# An antibody Fv at the helical face of a Dabb family protein

One lysine stands out on the target, a Dabb family protein from an Actinomycetota bacterium. It projects from a helix into a cluster of aromatic side chains supplied by both chains of the starting antibody Fv.

Target sequence: MIHHVVLFSWKSPMSAEDVAAVGRALDGMVAGMPYVRSYHHGIDAGLKESGNADYGIVATFDNADDWRKYDTDEVHNKVRAEVIAPIVGARTVIQFSS

Starting design: VH: QVQLVQSGGEVKKPGASVKVSCKASGYDLGLRIYSWVRQAPGQGLEWMGWIRASSGETNYEQKFQGRVTMTTDTSTGTAYMELRSLTSDDTAVYYCARPPITLDPDGGLDFTLVWGQGTTVTVSS VL: DIQLTQSPDSLAVSLGERATINCKSSQSLLDDWLNLNLLAWYQQKPGQPPKLLIYWADKRESGVPDRFSGSGSGTDFTLTISSLQAEDVAVYYCQQSVDPPYTFGGGTKVDIK

Backbone model:
């Protein structure tokens, strides 16, 4: 099982409208990806006063080959380039096995 | 699909200002970023800047900094580009463009880049 | 600012022959995070807005004929029209989207010989 985790911090404060657009784009993207075992995303819950990222993605794949299908998918790359890249300031990414 | 319809052509005198509108129509739940590009007669394309409608955040090309103001009216879905202190060098066709992310009612995604039809601005004495 | 230099400024090609247009960037257009070359090619006919042909250096936009292809990486890019058709007479522009200002190349006019 491959776990794919992405944390974003926005380059400037985001409106609720822009955050909703990110979420809808991710949902629309994943709807066409039957090889994604699970996909969760959302804004930071605010459980800490400061120091957290602004947005998270947690996805799982049966294996690395399925992760590679995701990573090279054209819709995935369009969402990254057209929706995420214009508004992201910092990001941290990990894939780990369990 | 989003469509961009621009305001009509204008004739201006040196020193005046022009404000070009770009009305977006169609369904779109994505980021609303408007880019402005101009093209002088017989010349190439020149990027002017962009505005993000939700925040009003702008990025202007250096040569226009201080002379250009880009704004949006979210209630009408309209972007505006105002260029002040016009000279004959500002005679051009002005385009708005939008790198769209359109969410279909059926849940599909559409990433087609959309251009307005262009607005001719003529600056002459 | 990133400068894009197109060559040639103009070319004339016989119908059915190959047309080749080059775009050279003053710095790499490879985005490290996206792992994509952020270079686009546009076609523009008189009195019309530009039309996107190629994005990310080598991806054909939907509805663009197979005779159009893009190649290159880093700083050197090529648009190829494998078999020129009459409707391909136009001016072609490259544009980078790595850093603002998102500059265009100077354009290449393609005519039929």
């Amino acid at each position: 099982m491959i776990h794919h985790v992405v944390l974003f911090s926005w380059k400037s404060p985001m409106s609720a409208e822009d955050v909703a657009a990110v979420g809808r784009a991710l949902d629309g993207m994943v709807a066409g990806m039957p090889y994604v075992r699970s996909y969760h995303h959302g804004i930071d819950a605010g459980l800490k006063e400061s120091g957290n990222a602004d947005y998270g993605i947690v996805a799982t794949f049966d294996n690395a080959d399925d992760w590679r299908k995701y990573d090279t998918d054209e819709v995935h790359n369009k969402v990254r380039a057209e929706v995420i890249a214009p508004i992201v300031g910092a990001r941290t990414v990990i894939q780990f096995s369990s | 699909q989003v469509q961009l319809v621009q305001s009509g052509g204008e004739v201006k005198k040196p020193g005046a200002s022009v404000k070009v509108s770009c009305k977006a129509s169609g369904y779109d739940l994505g980021l609303r970023i408007y880019s402005w590009v101009r093209q002088a007669p017989g010349q190439g394309l020149e990027w002017m800047g962009w505005i993000r409608a939700s925040s009003g955040e702008t990025n202007y090309e250096q040569k226009f900094q201080g002379r250009v103001t880009m704004t949006t009216d979210t209630s009408t879905g309209t972007a505006y580009m105002e260029l002040r202190s016009l000279t004959s060098d500002d005679t051009a066709v002005y385009y708005c463009a939008r790198p769209p992310i359109t969410l279909d009612p059926d849940g599909g995604l559409d990433f087609t880049l959309v251009w307005g039809q262009g607005t001719t601005v003529t600056v002459s004495s | 600012d990133i400068q894009l230099t197109q060559s040639p400024d103009s070319l004339a090609v016989s119908l059915g022959e190959r047309a080749t247009i080059n775009c050279k960037s003053s710095q790499s257009l490879l985005d490290d995070w996206l792992n994509l070359n952020l270079l686009a090619w546009y076609q523009q006919k008189p009195g019309q807005p530009p039309k996107l042909l190629i994005y990310w250096a080598d991806k054909r936009e939907s509805g663009v004929p197979d005779r159009f292809s893009g190649s290159g990486s880093g700083t050197d890019f090529t648009l190829t029209i494998s078999s020129l058709q009459a409707e391909d007479v136009a001016v072609y522009y490259c544009q980078q989207s790595v850093d603002p200002p998102y500059t265009f190349g100077g354009g290449t006019k393609v005519d039929i010989k």

The lysine is target Lys78, and its partners are heavy Phe111, light Tyr55 and light Trp56. The heavy chain also reaches a second helix, around target Asp18 and Arg24. Antibody residues are labelled heavy or light and numbered sequentially along each chain. All structures and binding effects described here come from computation, not experiment. Each trial is compared with the parent, the best design up to that point.

## Heavy CDR-H3 and the target helices

Heavy Leu29→Tyr + Phe111→Val lowers predicted affinity. In CDR-H1, the tyrosine still rests against target Arg24 but lacks the leucine's backbone hydrogen bond to it. In CDR-H3, the smaller valine keeps target Lys78 and Glu82 and adds a backbone hydrogen bond to Lys78, but no longer reaches Val79. Either loss could be responsible.

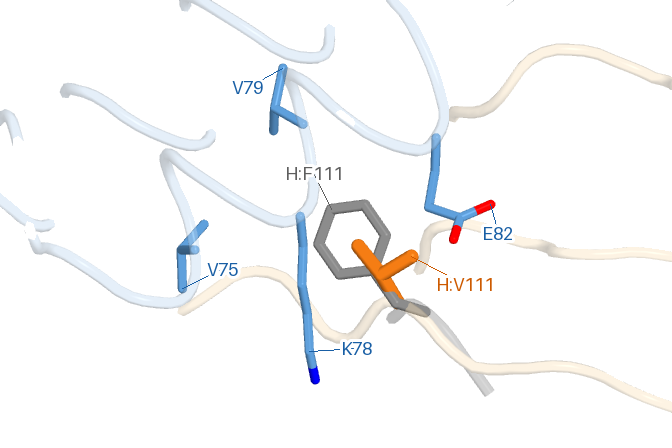
Heavy Phe111→Val near target Lys78, Val79 and Glu82, with the old side chain in gray, the new one in orange and target residues in blue. Only one of the repeated predictions is pictured each time, with dashes for its possible hydrogen bonds; a bond that most other predictions lack is treated as absent in the text.

Heavy Ser54→Gly + Phe111→Tyr underperforms in silico. Glycine in CDR-H2 gives up the serine's hydrogen bond to target Asp18 and only grazes Ser15 and Glu17. Tyrosine preserves the phenylalanine's packing and adds a hydrogen bond to the backbone of target Val79. The pair leaves open which change is costly.

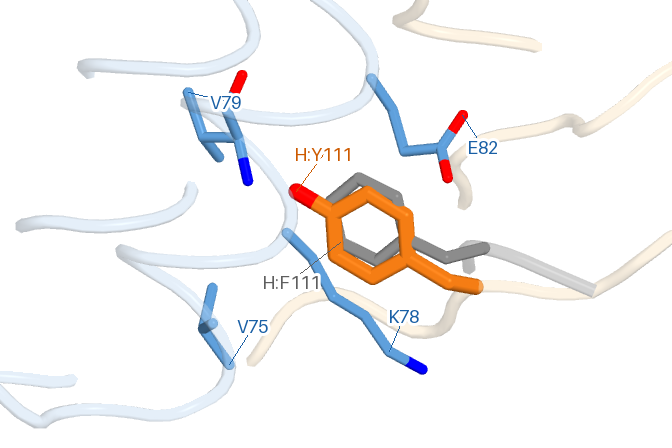
Heavy Phe111→Tyr beside target Val75, Lys78, Val79 and Glu82.

With heavy Leu109→Ala, predicted affinity is far lower, and the model cannot place the antibody reliably. The parent's leucine, in CDR-H3, lies against target Ala25, Gly28, Met29 and Val75, a nonpolar patch spanning both helices. A methyl group is probably too short to fill it, which suggests that this leucine is an anchor.

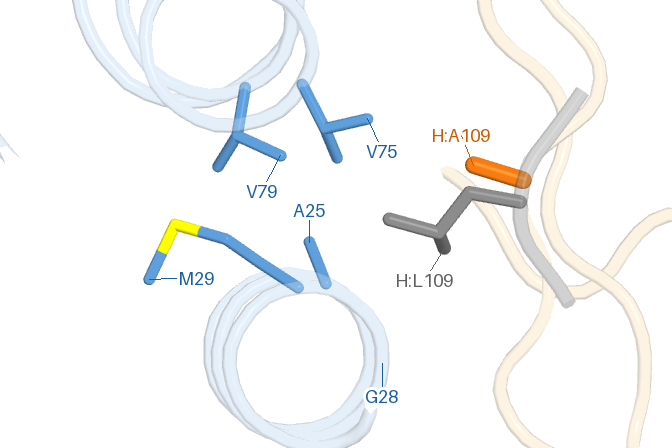
Heavy Leu109→Ala at target Ala25, Gly28, Met29, Val75 and Val79.

Heavy Pro99→Ile increases predicted affinity. The proline, early in CDR-H3, hardly reaches target Glu82, whereas isoleucine packs against it. The carbon stem of a glutamate can support a nonpolar partner, and removing the proline ring may also let the loop settle differently. Ile99 is carried forward into the new parent.

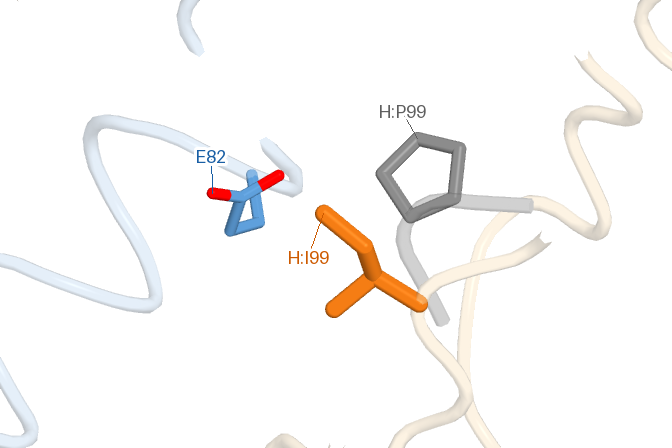
Heavy Pro99→Ile next to target Glu82.

## Around target Arg24 and the heavy-chain framework of the loops

Heavy Gly30→Glu makes the design much less likely to bind, by the model. The CDR-H1 glycine skims target Ala21 and Arg24, and the glutamate only brushes Arg24, forming no salt bridge. Heavy Leu29 loses its packing and hydrogen bond with Arg24, while heavy Leu31 trades target Pro86 for Ala21. Light Leu34 gains a backbone hydrogen bond to target Arg80. These shifts suggest that the loop needs glycine's small size or backbone freedom.

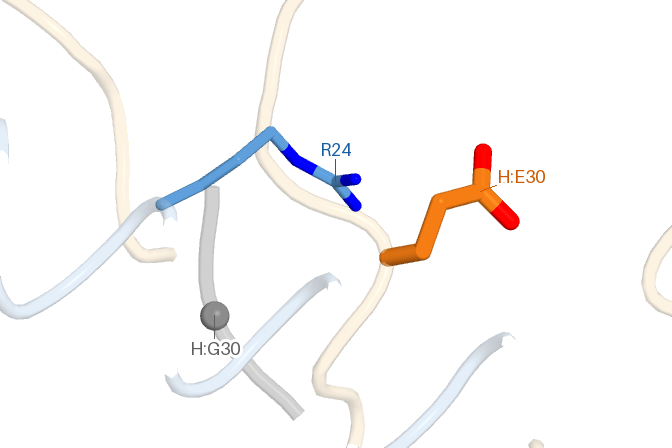
Heavy Gly30→Glu near target Arg24, with the old binder laid onto the new pose.

After heavy Asp28→Ser, predicted affinity is essentially unchanged. The aspartate has no stable partner on the target, and serine only approaches Arg24. Heavy Tyr27 gains a hydrogen bond to that arginine and heavy Glu57 a salt bridge to target Lys11, without evident benefit. The parent is retained.

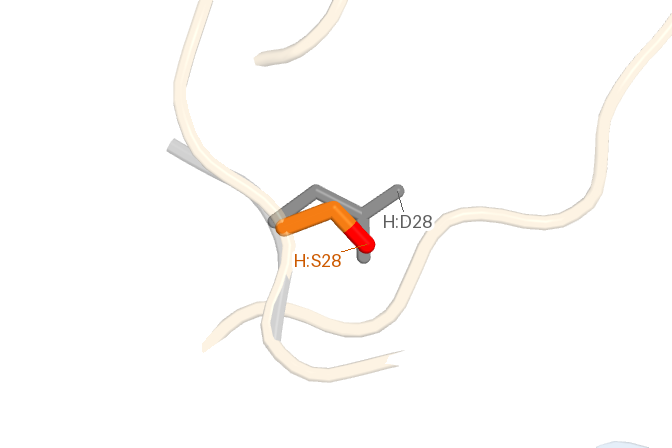
Heavy Asp28→Ser, with no target residue near enough to be drawn.

Heavy Tyr27→Glu performs much like the parent in silico. The tyrosine's contact with target Arg24 is marginal, and glutamate forms no lasting one despite its complementary charge. The bridge from heavy Glu57 to target Lys11 appears again. Position 27 seems too peripheral for a charge to be useful.

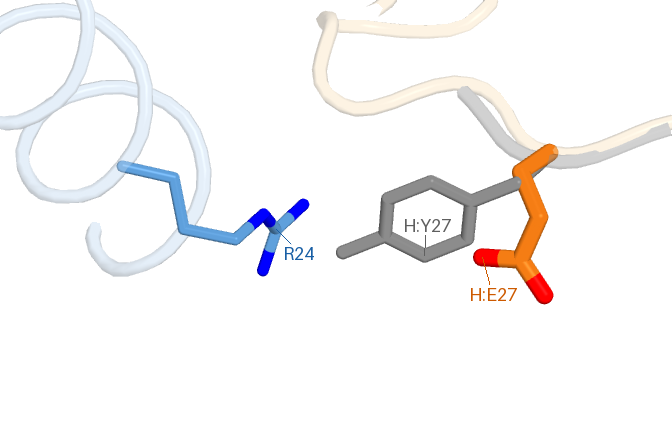
Heavy Tyr27→Glu in the vicinity of target Arg24.

For heavy Trp50→Leu + Phe111→Gln, predicted affinity decreases sharply, and no dependable pose emerges. Trp50 has no steady contact with the target, though a large ring at the base of CDR-H2 may support the surrounding loops. Glutamine puts a polar amide where phenylalanine covered target Lys78, Val79 and Glu82. Lost support and lost packing are both plausible causes.

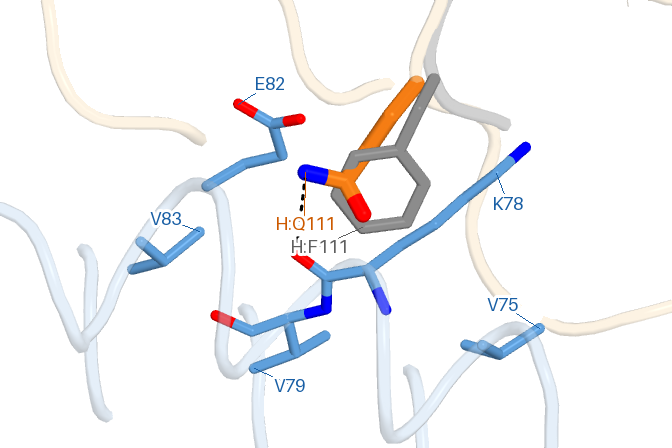
Heavy Phe111→Gln among target Val75, Lys78, Val79, Glu82 and Val83.

## Heavy CDR-H1 and the surface near target Val83

Heavy Leu31→Trp underperforms by a wide margin in silico. The parent's leucine sits against target Asp18, Val83 and Pro86. Tryptophan keeps Asp18 and Val83, extends to Met14, Ala21, Val22 and Ile87, and hydrogen bonds to the backbone of Glu82 and Val83. However, target Pro86 loses both this residue and heavy Ile33, and heavy Arg52 leaves target Ile87. The bulky ring probably makes its contacts by displacing its neighbours.

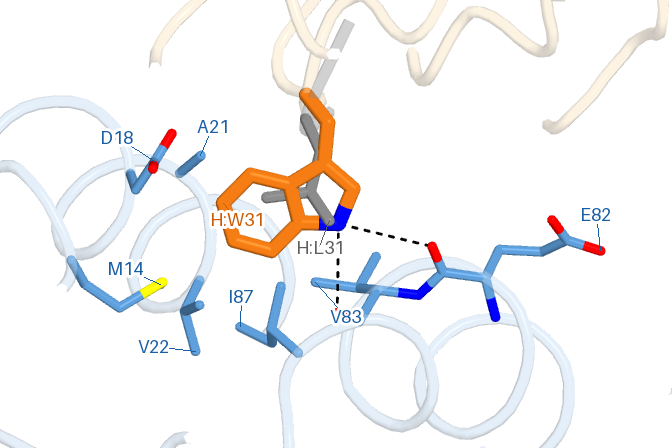
Heavy Leu31→Trp amid target Met14, Asp18, Ala21, Val22, Glu82, Val83 and Ile87.

Predicted affinity is lower with heavy Leu31→Ala. Alanine makes only glancing contact with target Asp18 and Ala21, abandoning Val83 and Pro86. Again heavy Ile33 parts from target Pro86, and heavy Arg52 from target Ile87. Since both a larger and a smaller residue disturb these neighbours, leucine appears to set the local spacing.

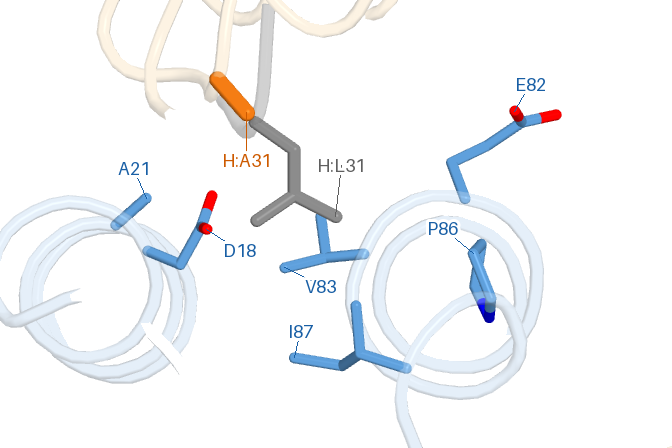
Heavy Leu31→Ala facing target Asp18, Ala21, Val83, Pro86 and Ile87.

Heavy Tyr27→Phe leaves the design about as likely to bind, by the model. Removing the hydroxyl ends the faint contact with target Arg24, and nothing replaces it. As with glutamate, the target seems indifferent to this side chain, and the parent keeps its tyrosine.

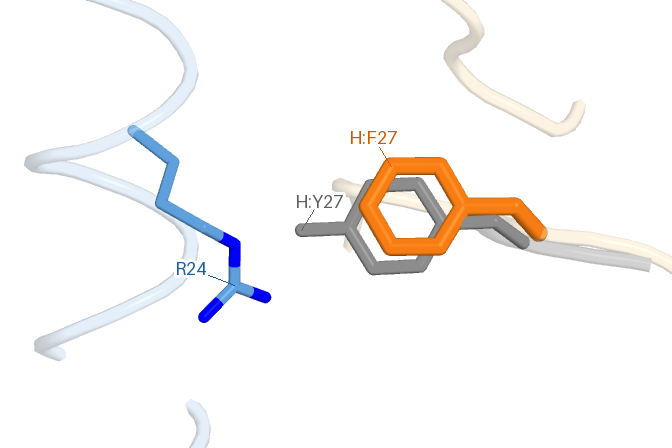
Heavy Tyr27→Phe near target Arg24.

Heavy Leu31→Gln decreases predicted affinity. Glutamine hydrogen bonds to the backbone of target Val83 but lacks the leucine's packing on Asp18, Val83 and Pro86. Target Lys11 gains a salt bridge with heavy Glu57 while coming close to the like charge of heavy Arg52. Roughly the right size is apparently not enough without a nonpolar surface.

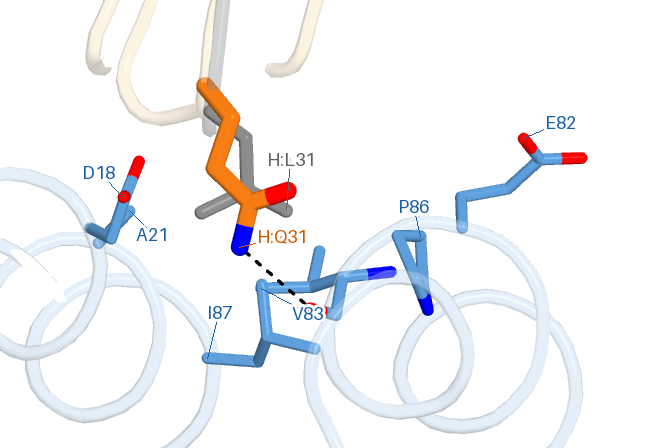
Heavy Leu31→Gln beside target Asp18, Ala21, Val83, Pro86 and Ile87.

## The rim formed by heavy CDR-H2 and CDR-H3

With heavy Ser54→Tyr, the design is more likely to bind, by the model. In the parent, serine hydrogen bonds to target Ser15 and Asp18 and rests on Glu17. Tyrosine keeps only the packing on Glu17, and heavy Leu29 gains contact with target Ala25. The serine's hydrogen bonds are therefore dispensable, perhaps because a ring covers the glutamate's stem more fully, which glycine could not do. Tyr54 joins Ile99 in the parent.

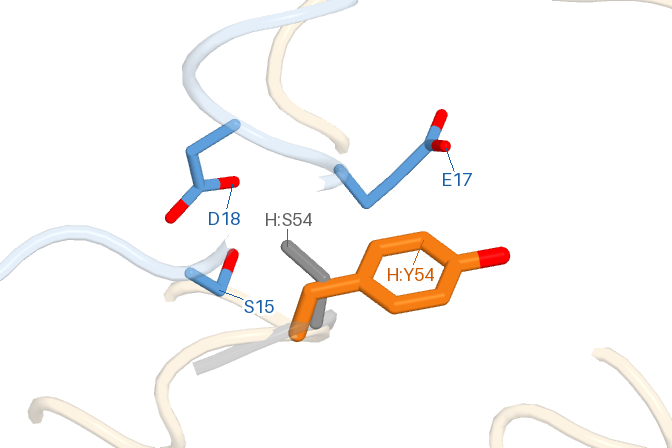
Heavy Ser54→Tyr by target Ser15, Glu17 and Asp18.

Heavy Pro105→Glu has no clear effect on predicted affinity. Neither residue holds a contact with the target. This part of CDR-H3 probably faces solvent, where a charge is easily accommodated, and the change is not kept.

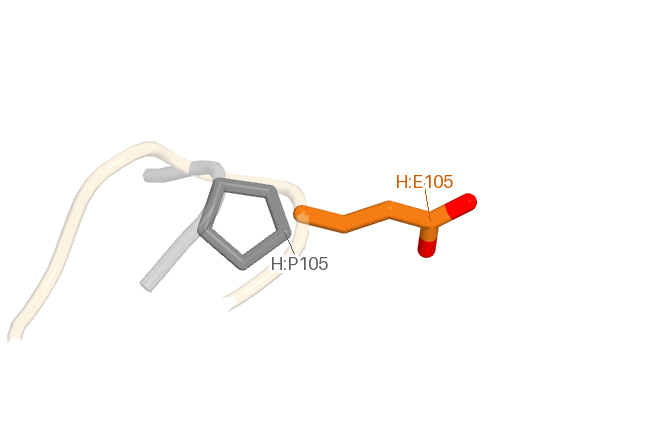
Heavy Pro105→Glu, too far from the target for any of its residues to be drawn.

Next door, heavy Asp104→Pro is on a par with the parent in silico. Aspartate and proline both stay clear of the target. Heavy Ile99 regains its packing on target Glu82, a contact that evidently comes and goes between models. Stiffening the loop here brings no visible advantage, so the parent stands.

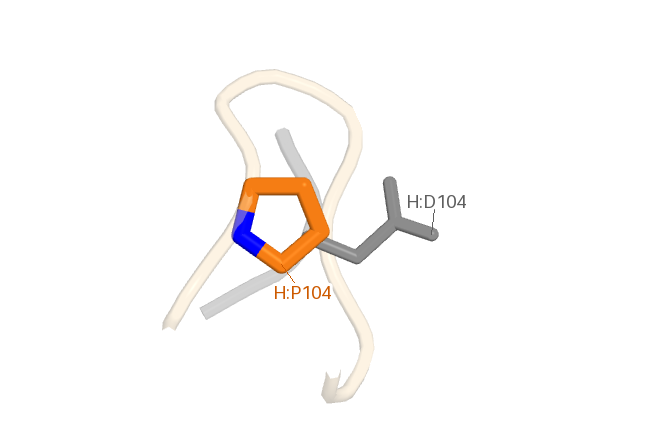
Heavy Asp104→Pro, shown with no target residue in range.

Heavy Pro100→Val + Gly108→Gln outperforms the parent in silico. Neither proline nor valine at position 100 has a steady target contact. Glutamine loses the glycine's backbone-to-backbone hydrogen bond with target Gly28 and only skims Gly32, while heavy Ile99 again packs on target Glu82. The contacts do not explain the gain. A change in the shape of CDR-H3 is possible, but neither substitution can be credited alone. Both are carried forward.

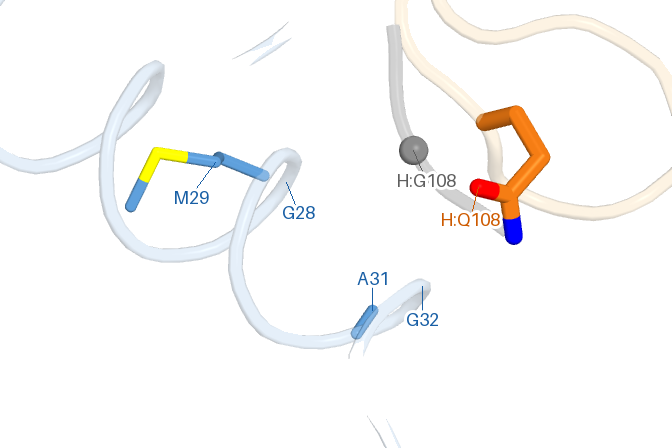
Heavy Gly108→Gln alongside target Gly28, Met29, Ala31 and Gly32.

## Target Asp18 and the loop at Ile87

Predicted affinity is much lower after heavy Leu31→Arg. The parent's leucine now touches target Asp18, Val83, Pro86 and Ile87, of which arginine retains only Val83. Heavy Arg52 loses its salt bridge to Asp18 and its packing on Ile87, and heavy Ile33 leaves Pro86. Light Leu34 and light Trp56 pick up target Ala85 and Ala81, respectively. A long, charged side chain seems to disrupt a site that suits a compact nonpolar one.

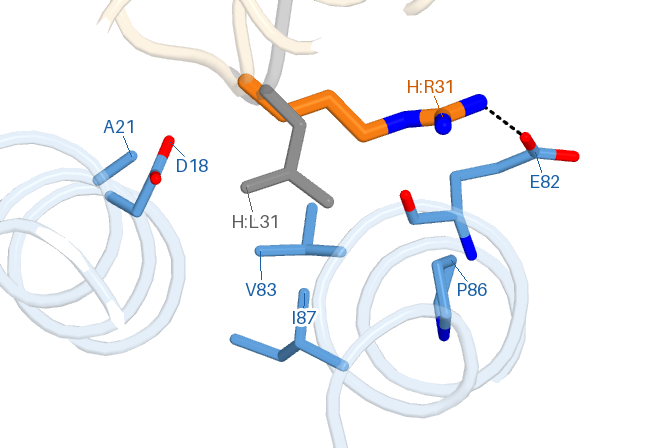
Heavy Leu31→Arg near target Asp18, Ala21, Val83, Pro86 and Ile87.

Heavy Arg52→Phe + Phe111→Glu is far less likely to bind, by the model, and its pose is uncertain. The parent's arginine pairs with target Asp18 and packs on Ile87, and phenylalanine cannot supply that charge. Glutamate at position 111 replaces an aromatic surface with an acid that would lie near target Val79 and the acidic Glu82. Either change could account for the decline.

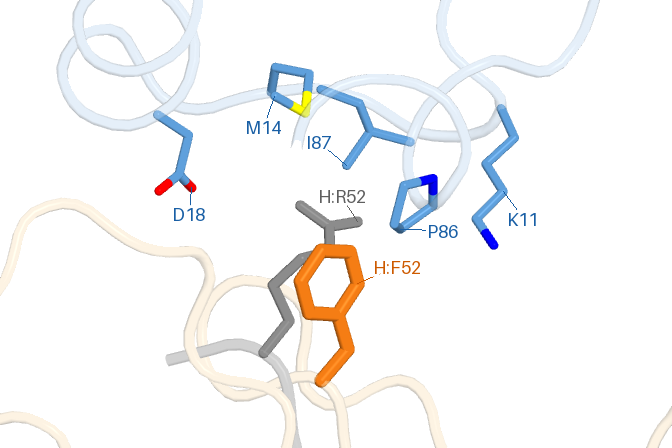
Heavy Arg52→Phe near target Lys11, Met14, Asp18, Pro86 and Ile87.

## The interface as a whole

The best design carries heavy Ser54→Tyr + Pro99→Ile + Pro100→Val + Gly108→Gln. Its predicted affinity is far higher than that of the starting design, and its interface is modelled with confidence.

Final design: VH: QVQLVQSGGEVKKPGASVKVSCKASGYDLGLRIYSWVRQAPGQGLEWMGWIRAYSGETNYEQKFQGRVTMTTDTSTGTAYMELRSLTSDDTAVYYCARIVITLDPDGQLDFTLVWGQGTTVTVSS VL: DIQLTQSPDSLAVSLGERATINCKSSQSLLDDWLNLNLLAWYQQKPGQPPKLLIYWADKRESGVPDRFSGSGSGTDFTLTISSLQAEDVAVYYCQQSVDPPYTFGGGTKVDIK

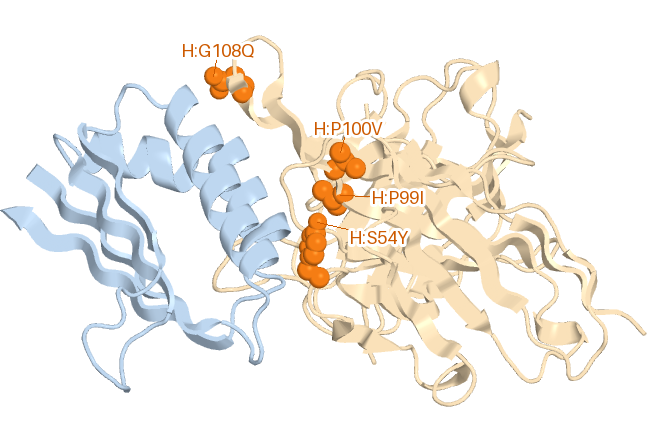
The whole final complex, with the target in pale blue, the binder in pale orange and side chains that differ from the start as orange spheres.

The predictions favor well-fitted nonpolar side chains at the core of this site. Heavy Leu109 fills the patch at target Ala25, Gly28, Met29 and Val75, and should not be cut back to alanine. Heavy Leu31, against target Asp18, Val83, Pro86 and Ile87, outperforms the smaller, larger, polar and charged replacements in silico. Heavy Gly30 is best left in place, apparently so that heavy Leu29 can hold target Arg24.

Heavy Phe111 over target Lys78, Val79 and Glu82, and heavy Arg52 at target Asp18, are also worth keeping, although they were replaced only in paired changes. The light chain is untested, but its Trp33, Leu34, Tyr55 and Trp56 cover the target from Glu74 to Ala85 in the final model.

At the rim, the predictions favor tyrosine at heavy 54 and isoleucine at heavy 99, each packing on a target glutamate, along with the paired heavy Val100 and Gln108. Heavy positions 27, 28, 104 and 105 tolerate the changes tried but offer little. The main things to avoid are crowding CDR-H1 and giving up fitted nonpolar packing for a hydrogen bond or a charge.